Mutating a nanobody against the THUMP domain of a tRNA sulfurtransferase

The target was the THUMP domain of the tRNA sulfurtransferase from Pseudomonas syringae pv. tomato.

Target sequence: QGIRDRLSCMPGIANFLQVAEYPLGDMDDVVAKCKLHYADLLPGTMFSVRCKRAGRHDFSSMDVEKYVGSQLRMQCGAAGIELKKPDLVVRMEIRDQRLFVVHDQ

Starting nanobody, numbered sequentially rather than by an antibody scheme: DVQLVESGGGSVQAGGSLRLSCAASGKTSIIKTMGWFRQAPGKEREGVAAGLVGFDITYYADSVKGRFTVSLDNAENTVYLQMNSLKPEDTALYYCAAVDRPLLSNLRPSNYDYWGQGTQVTVSS

The predicted pose of the binder on its target:
């Protein structure tokens, strides 16, 4: 349970941003946490992974995006990875030693 | 039940190059991260370079970026460290290490479970 909901509203119909917070583990743990929020949405999709970082890390955002994208495609039945106009963007932020999985649906 | 054997160490003049090899044997299919570490006399063991097995994802200590290249040969269960533009401060005992997790903090010795015995690199000025 590292789930914390954040609400944000846009004019008109309310759209809520859901953010779940976790301790940062290894790359497979990041994949597992992303699956909790996205696995049901990924089958048949062309998707991308976007990772924002704050703080000092030995890894780059691209390293995380590459690994997580490969694993989600393989494990969750996605059609492929598309960086320009994806059907779905799997979003996360890594701040210091915390992982935030962001879902804006 | 993973064994790691380093080779390729030796003595070289400053500005020279060496290539280290680390052959893995035993239950090598469990290995997800391999890395190179070094320890100079009187200093703590420090991370040099690492890579995730099966991915083109590699990591380097700031002190070696642009000079050292780590590569993994999955077919041979071998990791290499190409060391160019060597400096006297690169003198150390170099260790190969491995672990069964795809690490994010991969230049920290405490995250690795399997270790080789080390190969000496000496860079003279």
């Amino acid at each position: 349970q590292g789930i914390r909901d954040r609400l944000s509203c846009m004019p008109g119909i309310a759209n809520f941003l859901q953010v779940a917070e976790y301790p940062l583990g290894d790359m497979d743990d990041v994949v597992a946490k992303c699956k909790l929020h996205y696995a049901d949405l990924l089958p048949g999709t062309m998707f991308s992974v976007r990772c924002k970082r704050a703080g000092r890390h030995d890894f780059s955002s691209m390293d995380v995006e590459k690994y997580v994208g490969s694993q989600l495609r393989m494990q969750c039945g996605a059609a492929g990875i598309e960086l320009k106009k994806p059907d779905l963007v799997v979003r996360m932020e890594i701040r210091d030693q915390r992982l935030f999985v962001v879902h804006d649906q | 039940d993973v064994q790691l054997v380093e080779s390729g160490g030796g003595s070289v003049q400053a500005g020279g190059s060496l290539r280290l090899s680390c052959a893995a044997s035993g239950k090598t299919s469990i290995i997800k991260t391999m890395g190179w570490f070094r320890q100079a006399p009187g200093k703590e063991r420090e991370g040099v370079a690492a890579g995730l097995v099966g991915f083109d994802i590699t990591y380097y200590a700031d002190s070696v970026k642009g000079r050292f290249t780590v590569s993994l040969d999955n077919a041979e269960n071998t990791v290499y460290l190409q060391m160019n533009s060597l400096k006297p401060e690169d003198t150390a005992l170099y260790y190969c290490a491995a672990v069964d997790r795809p690490l994010l903090s991969n230049l920290r010795p405490s995250n690795y479970d399997y270790w080789g015995q080390g190969t000496q690199v000496t860079v003279s000025s």

All structures and binding outcomes described here were computed rather than measured.

1. The first mutation was D56Q, in the nanobody's CDR2, where the aspartate made a backbone hydrogen bond to K66 on a target helix. For the D56Q mutant, the modelled interface bound no differently. The glutamine only grazed K66, so neither that bond nor the negative charge seemed to contribute much. The starting design remained the running best.

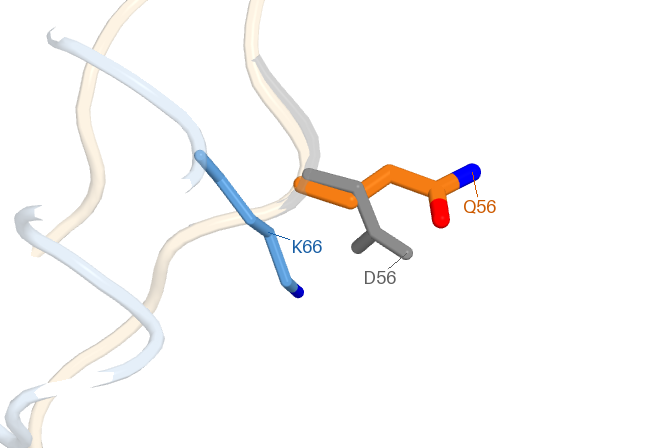
D56Q beside target K66, with the old side chain in gray, the new one in orange and target residues in blue. Dashes in these pictures mark polar contacts in a single prediction; the discussion ignores those that don't recur across predictions.

2. S105N changed a CDR3 serine that just brushed D58 in a target loop. There was reason to expect that S105N made binding stronger. The asparagine formed a hydrogen bond to target Q97, and nanobody R101 came to rest against target D26. The longer amide probably reached a polar partner that the short hydroxyl could not. This mutant became the running best.

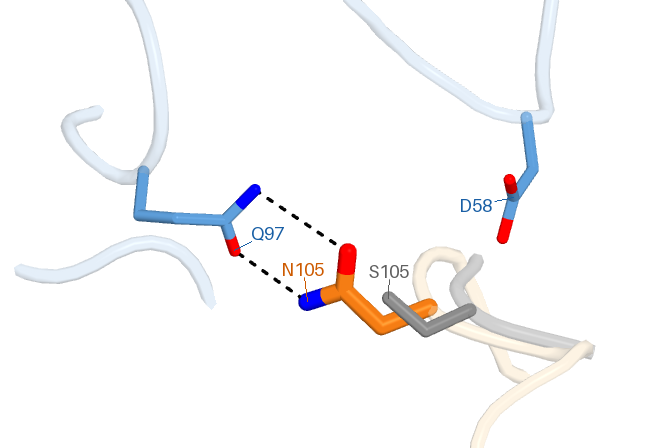
S105N with target D58 and Q97.

3. N106L put a hydrophobic side chain at the next CDR3 position, where the asparagine had only marginal contact with target D58. Next to the running best, the mutant was predicted to bind better. The leucine itself hardly touched D58 either, and the gains lay elsewhere. Nanobody Y59 hydrogen-bonded to the backbone of target H57, while nanobody N105 bonded to the backbone of target D58 and settled against target F59. The leucine may have helped indirectly, by favoring a CDR3 shape that fitted this loop. It was carried forward with S105N.

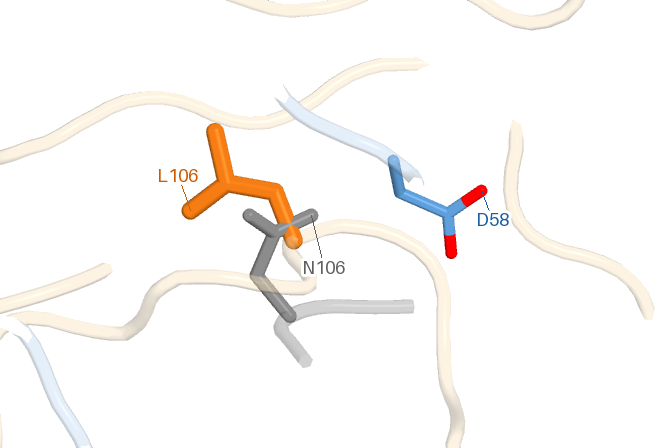
N106L with target D58.

4. R101K exchanged one basic side chain for another in CDR3, where the arginine now lay at the edge of contact with target D26. In the prediction, R101K left binding essentially unchanged. The lysine leaned against D26, and either long, positive side chain seemed acceptable beside this acidic residue. The running best kept R101.

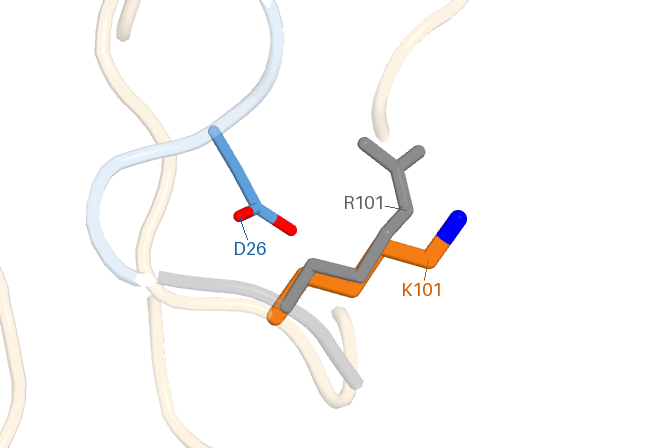
R101K with target D26.

5. D100G removed the side chain of a CDR3 aspartate that had no steady contact with the target. For this mutant, the computed interface bound about as well as before. The glycine made no lasting contact either, and any added flexibility had no evident cost. The mutation was not kept.

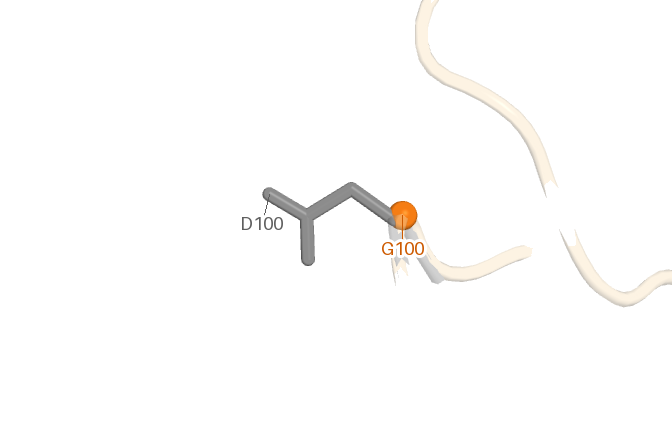
D100G, with no target residue close enough to be drawn.

6. N105D turned a neutral CDR3 amide into a carboxylate of nearly the same shape. The asparagine had been hydrogen-bonding to target Q97 and the backbone of target D58, and lying against target F59. There was reason to expect weaker binding. The aspartate kept the backbone bond and the F59 contact, but lost Q97 and placed a negative charge close to D58. Nanobody R108 also lost its salt bridge to D58. Repulsion between the carboxylates was the likely cause, and N105 stayed.

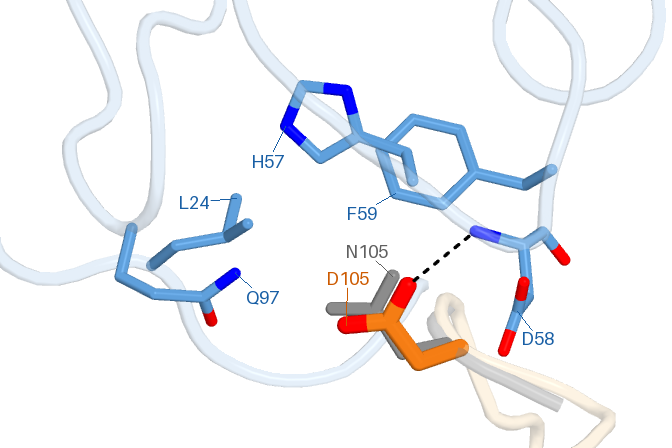
N105D with target L24, H57, D58, F59 and Q97.

7. F55S replaced a CDR2 phenylalanine, whose ring rested on the helical Y67 of the target, with a small polar residue. Compared with the running best, the mutant was predicted to bind about equally well. The serine had no steady target contact, and nanobody D56 lost its backbone hydrogen bond to target K66. Both interactions were apparently dispensable, in agreement with D56Q. The running best was unchanged.

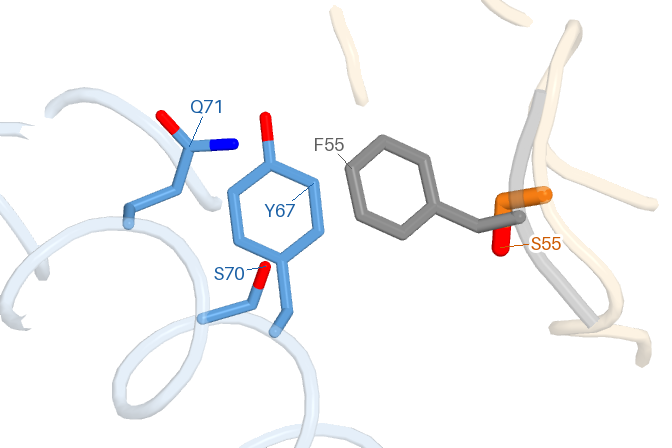
F55S with target Y67, S70 and Q71.

8. P102N altered a CDR3 proline that sat against target M27, D28 and Y67 and shared a main-chain hydrogen bond with M27. In the model, P102N strengthened binding. The asparagine preserved the main-chain bond and the contact with Y67, and added hydrogen bonds to D28 and Y67. Nearby, nanobody R101 formed a salt bridge with target D26, and nanobody L104 made a backbone hydrogen bond to the same residue. An amide probably suited these polar groups better than the proline ring, whose removal may also have let CDR3 settle. P102N joined S105N and N106L in the running best.

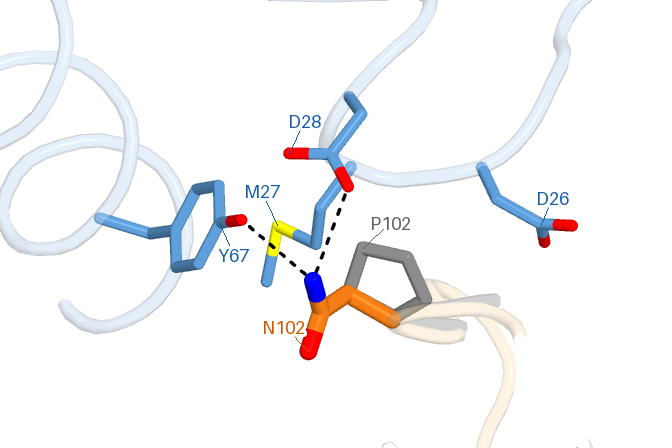
P102N with target D26, M27, D28 and Y67.

9. N102Y placed an aromatic ring at the same position, where the asparagine was hydrogen-bonded to target D28, Y67 and the M27 backbone. For the N102Y mutant, the predicted interface bound worse. The tyrosine held the main-chain bond and lay against M27 and Y67, but the hydrogen bonds to D28 and Y67 disappeared. Like proline, it offered surface contact where a compact polar group seemed more useful. N102 was retained.

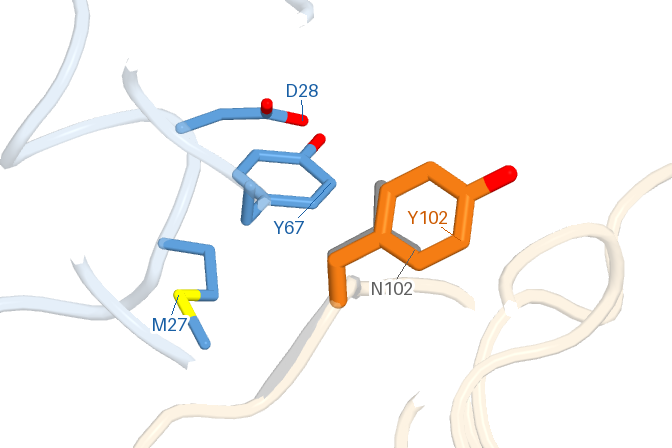
N102Y with target M27, D28 and Y67.

10. L104Y enlarged a CDR3 leucine that nestled among target L24, D26, M27 and F59, with a backbone hydrogen bond to D26. There was reason to expect much weaker binding. The mutant could not be placed on the target with confidence, so its contacts could not be interpreted. A plausible explanation was that this largely hydrophobic pocket had no room for a rigid ring and its hydroxyl. The running best kept L104.

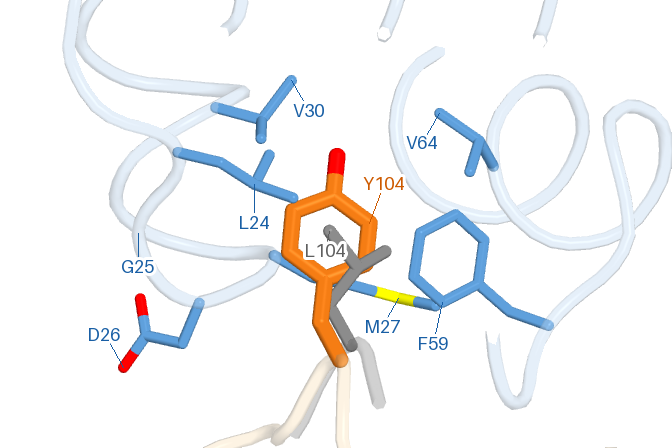
L104Y with target L24, G25, D26, M27, V30, F59 and V64.

11. L106E introduced an acid at a CDR3 position whose main chain, in the running best, was now hydrogen-bonded to that of target D58. Next to that design, the mutant was predicted to bind far worse. No reliable binding arrangement emerged, which left the cause uncertain. The glutamate may have been repelled by D58, as suspected for N105D, or may have undone a loop shape that leucine supported. L106 stayed.

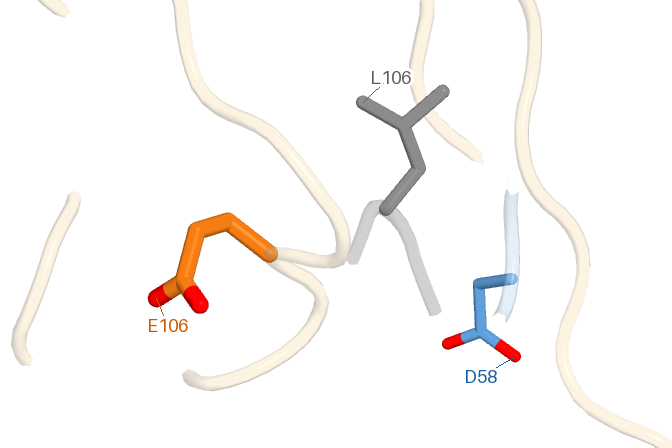
L106E with target D58.

12. R101K came up again, this time in the background containing N102, where the arginine formed a salt bridge with target D26. The mutation left predicted binding about where it was. The lysine touched D26 without the salt bridge, nanobody L104 lost its backbone bond to D26, and nanobody N102 gained contact with target M27. The salt bridge therefore seemed to add little, or its loss was offset by these adjustments. R101 was again retained.

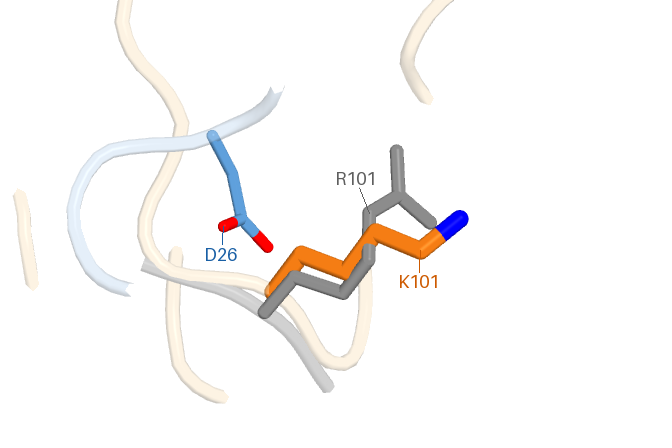
R101K in the N102 background, with target D26.

13. L107N made a polar residue of the CDR3 leucine that lay against target D58. For this mutant, the modelled interface bound worse. The asparagine stayed in contact with D58 and even hydrogen-bonded to it. However, nanobody Y59 lost its bond to the target H57 backbone and its contact with target F59, and nanobody N105 lost its bond to the D58 backbone. The new bond apparently did not repay the disturbance around it, and the mutation was dropped.

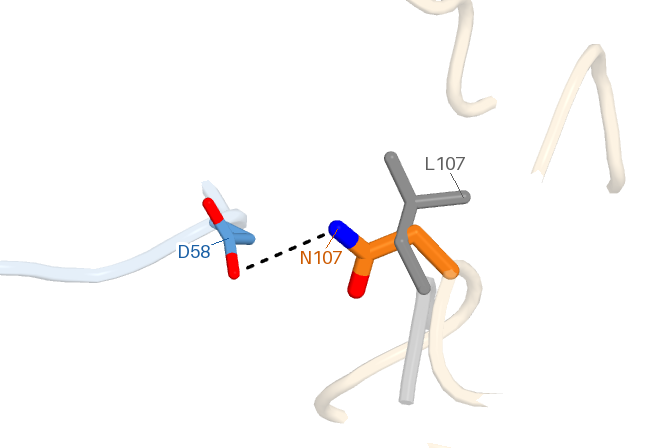
L107N with target D58.

14. Y59R put a positive charge in place of the CDR2 tyrosine that lay across target D58 and F59 and hydrogen-bonded to the target H57 backbone. There was reason to expect that Y59R made binding weaker. The arginine still touched D58 and F59, but bonded to the backbone of D58 instead and formed no salt bridge. Nanobody N105 and L106 lost their hydrogen bonds to that backbone, and L107 lost contact with D58. The arginine probably competed with CDR3 for the same stretch of target, so the running best kept Y59.

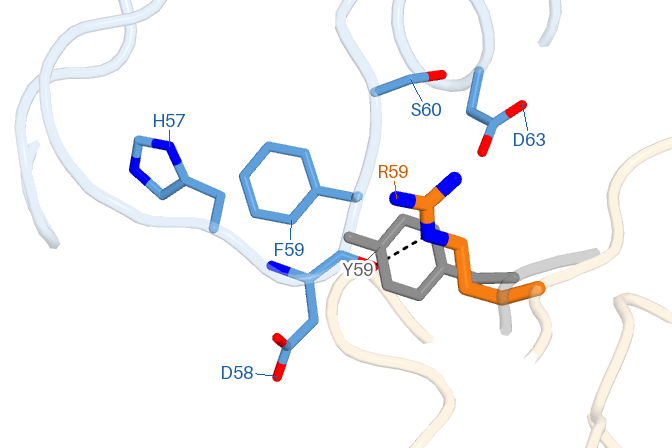
Y59R with target H57, D58, F59, S60 and D63.

15. L107T tested a small, branched hydroxyl residue in place of the leucine alongside target D58. Against the running best, the mutant was predicted to bind worse. The threonine hydrogen-bonded to D58 through both backbone and side chain, nanobody L106 made a further backbone bond to D58, and nanobody N105 regained target Q97. Yet nanobody Y59 again lost its hold on target H57 and F59, and L104 lost its backbone bond to target D26. With both polar replacements disturbing Y59, the leucine seemed to help keep that tyrosine in place, and it was retained.

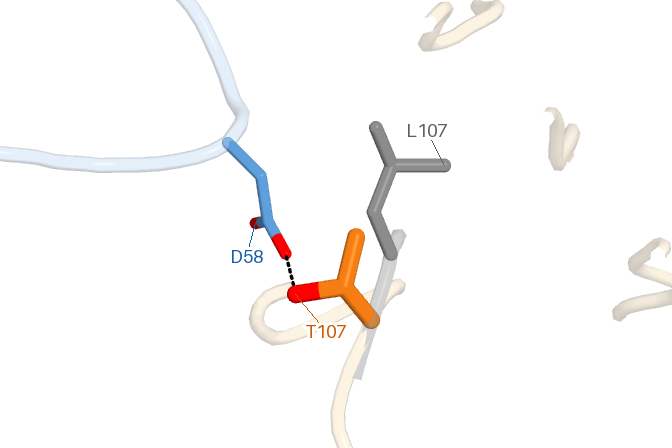
L107T with target D58.

16. L104V shortened the leucine seated among target L24, D26, M27 and F59 while keeping it hydrophobic. In the prediction, L104V greatly weakened binding. The valine still touched D26, M27 and F59, but no longer reached L24 or made the backbone bond to D26. Nanobody Y59 lost its bond to target H57, and the salt bridge from nanobody R101 to D26 became a simple contact. Together with L104Y, this suggested a pocket that closely matched leucine in size and shape. L104 stayed.

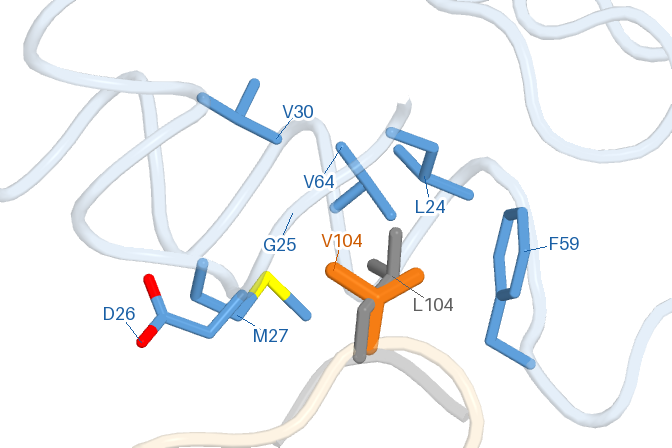
L104V with target L24, G25, D26, M27, V30, F59 and V64.

17. F55W enlarged the CDR2 ring that rested on target Y67. For the F55W mutant, the computed interface bound no differently. The tryptophan spread over target Y67, S70 and Q71, while nanobody L104 lost its backbone bond to target D26. Since serine, phenylalanine and tryptophan all fared similarly, this position probably lay at a tolerant edge of the interface. The mutation was not carried forward.

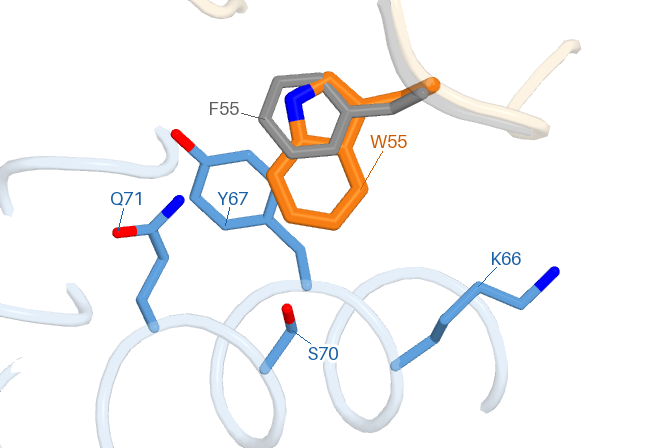
F55W with target K66, Y67, S70 and Q71.

The best design overall carried P102N, S105N and N106L, all in CDR3. Its interface was modelled with confidence, and it was predicted to bind far better than the starting nanobody.

Final sequence: DVQLVESGGGSVQAGGSLRLSCAASGKTSIIKTMGWFRQAPGKEREGVAAGLVGFDITYYADSVKGRFTVSLDNAENTVYLQMNSLKPEDTALYYCAAVDRNLLNLLRPSNYDYWGQGTQVTVSS

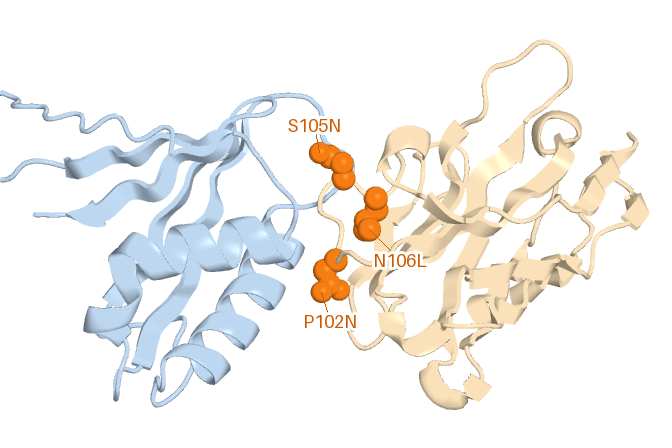
The whole final complex, with the target in pale blue, the nanobody in pale orange and the side chains that differ from the start as orange spheres.

The predictions favored a binder anchored by leucine at 104, in the pocket formed by target L24, D26, M27 and F59. Both the smaller valine and the larger tyrosine were very costly there. Beside it, they favored asparagine at 102, whose compact amide could hydrogen-bond to target D28 and Y67 while its main chain paired with M27.

The other demanding region was the target loop from R56 to F59. Here the models favored tyrosine at nanobody position 59, a neutral amide at 105 and leucines at 106 and 107, with the unmutated R108 forming a salt bridge to target D58. Much of this recognition involved the target's backbone, and the leucines seemed to act by supporting the surrounding contacts. Nanobody positions 55, 56 and 100 tolerated the changes tried, and 101 accepted either arginine or lysine.

The changes to avoid, on these predictions, were resizing L104, putting a bulky ring at 102, and placing an acid at 105 or 106 near target D58. Polar residues at 107 and arginine at 59 were also disfavored, probably because their new hydrogen bonds to D58 came at the expense of the existing fit to that loop.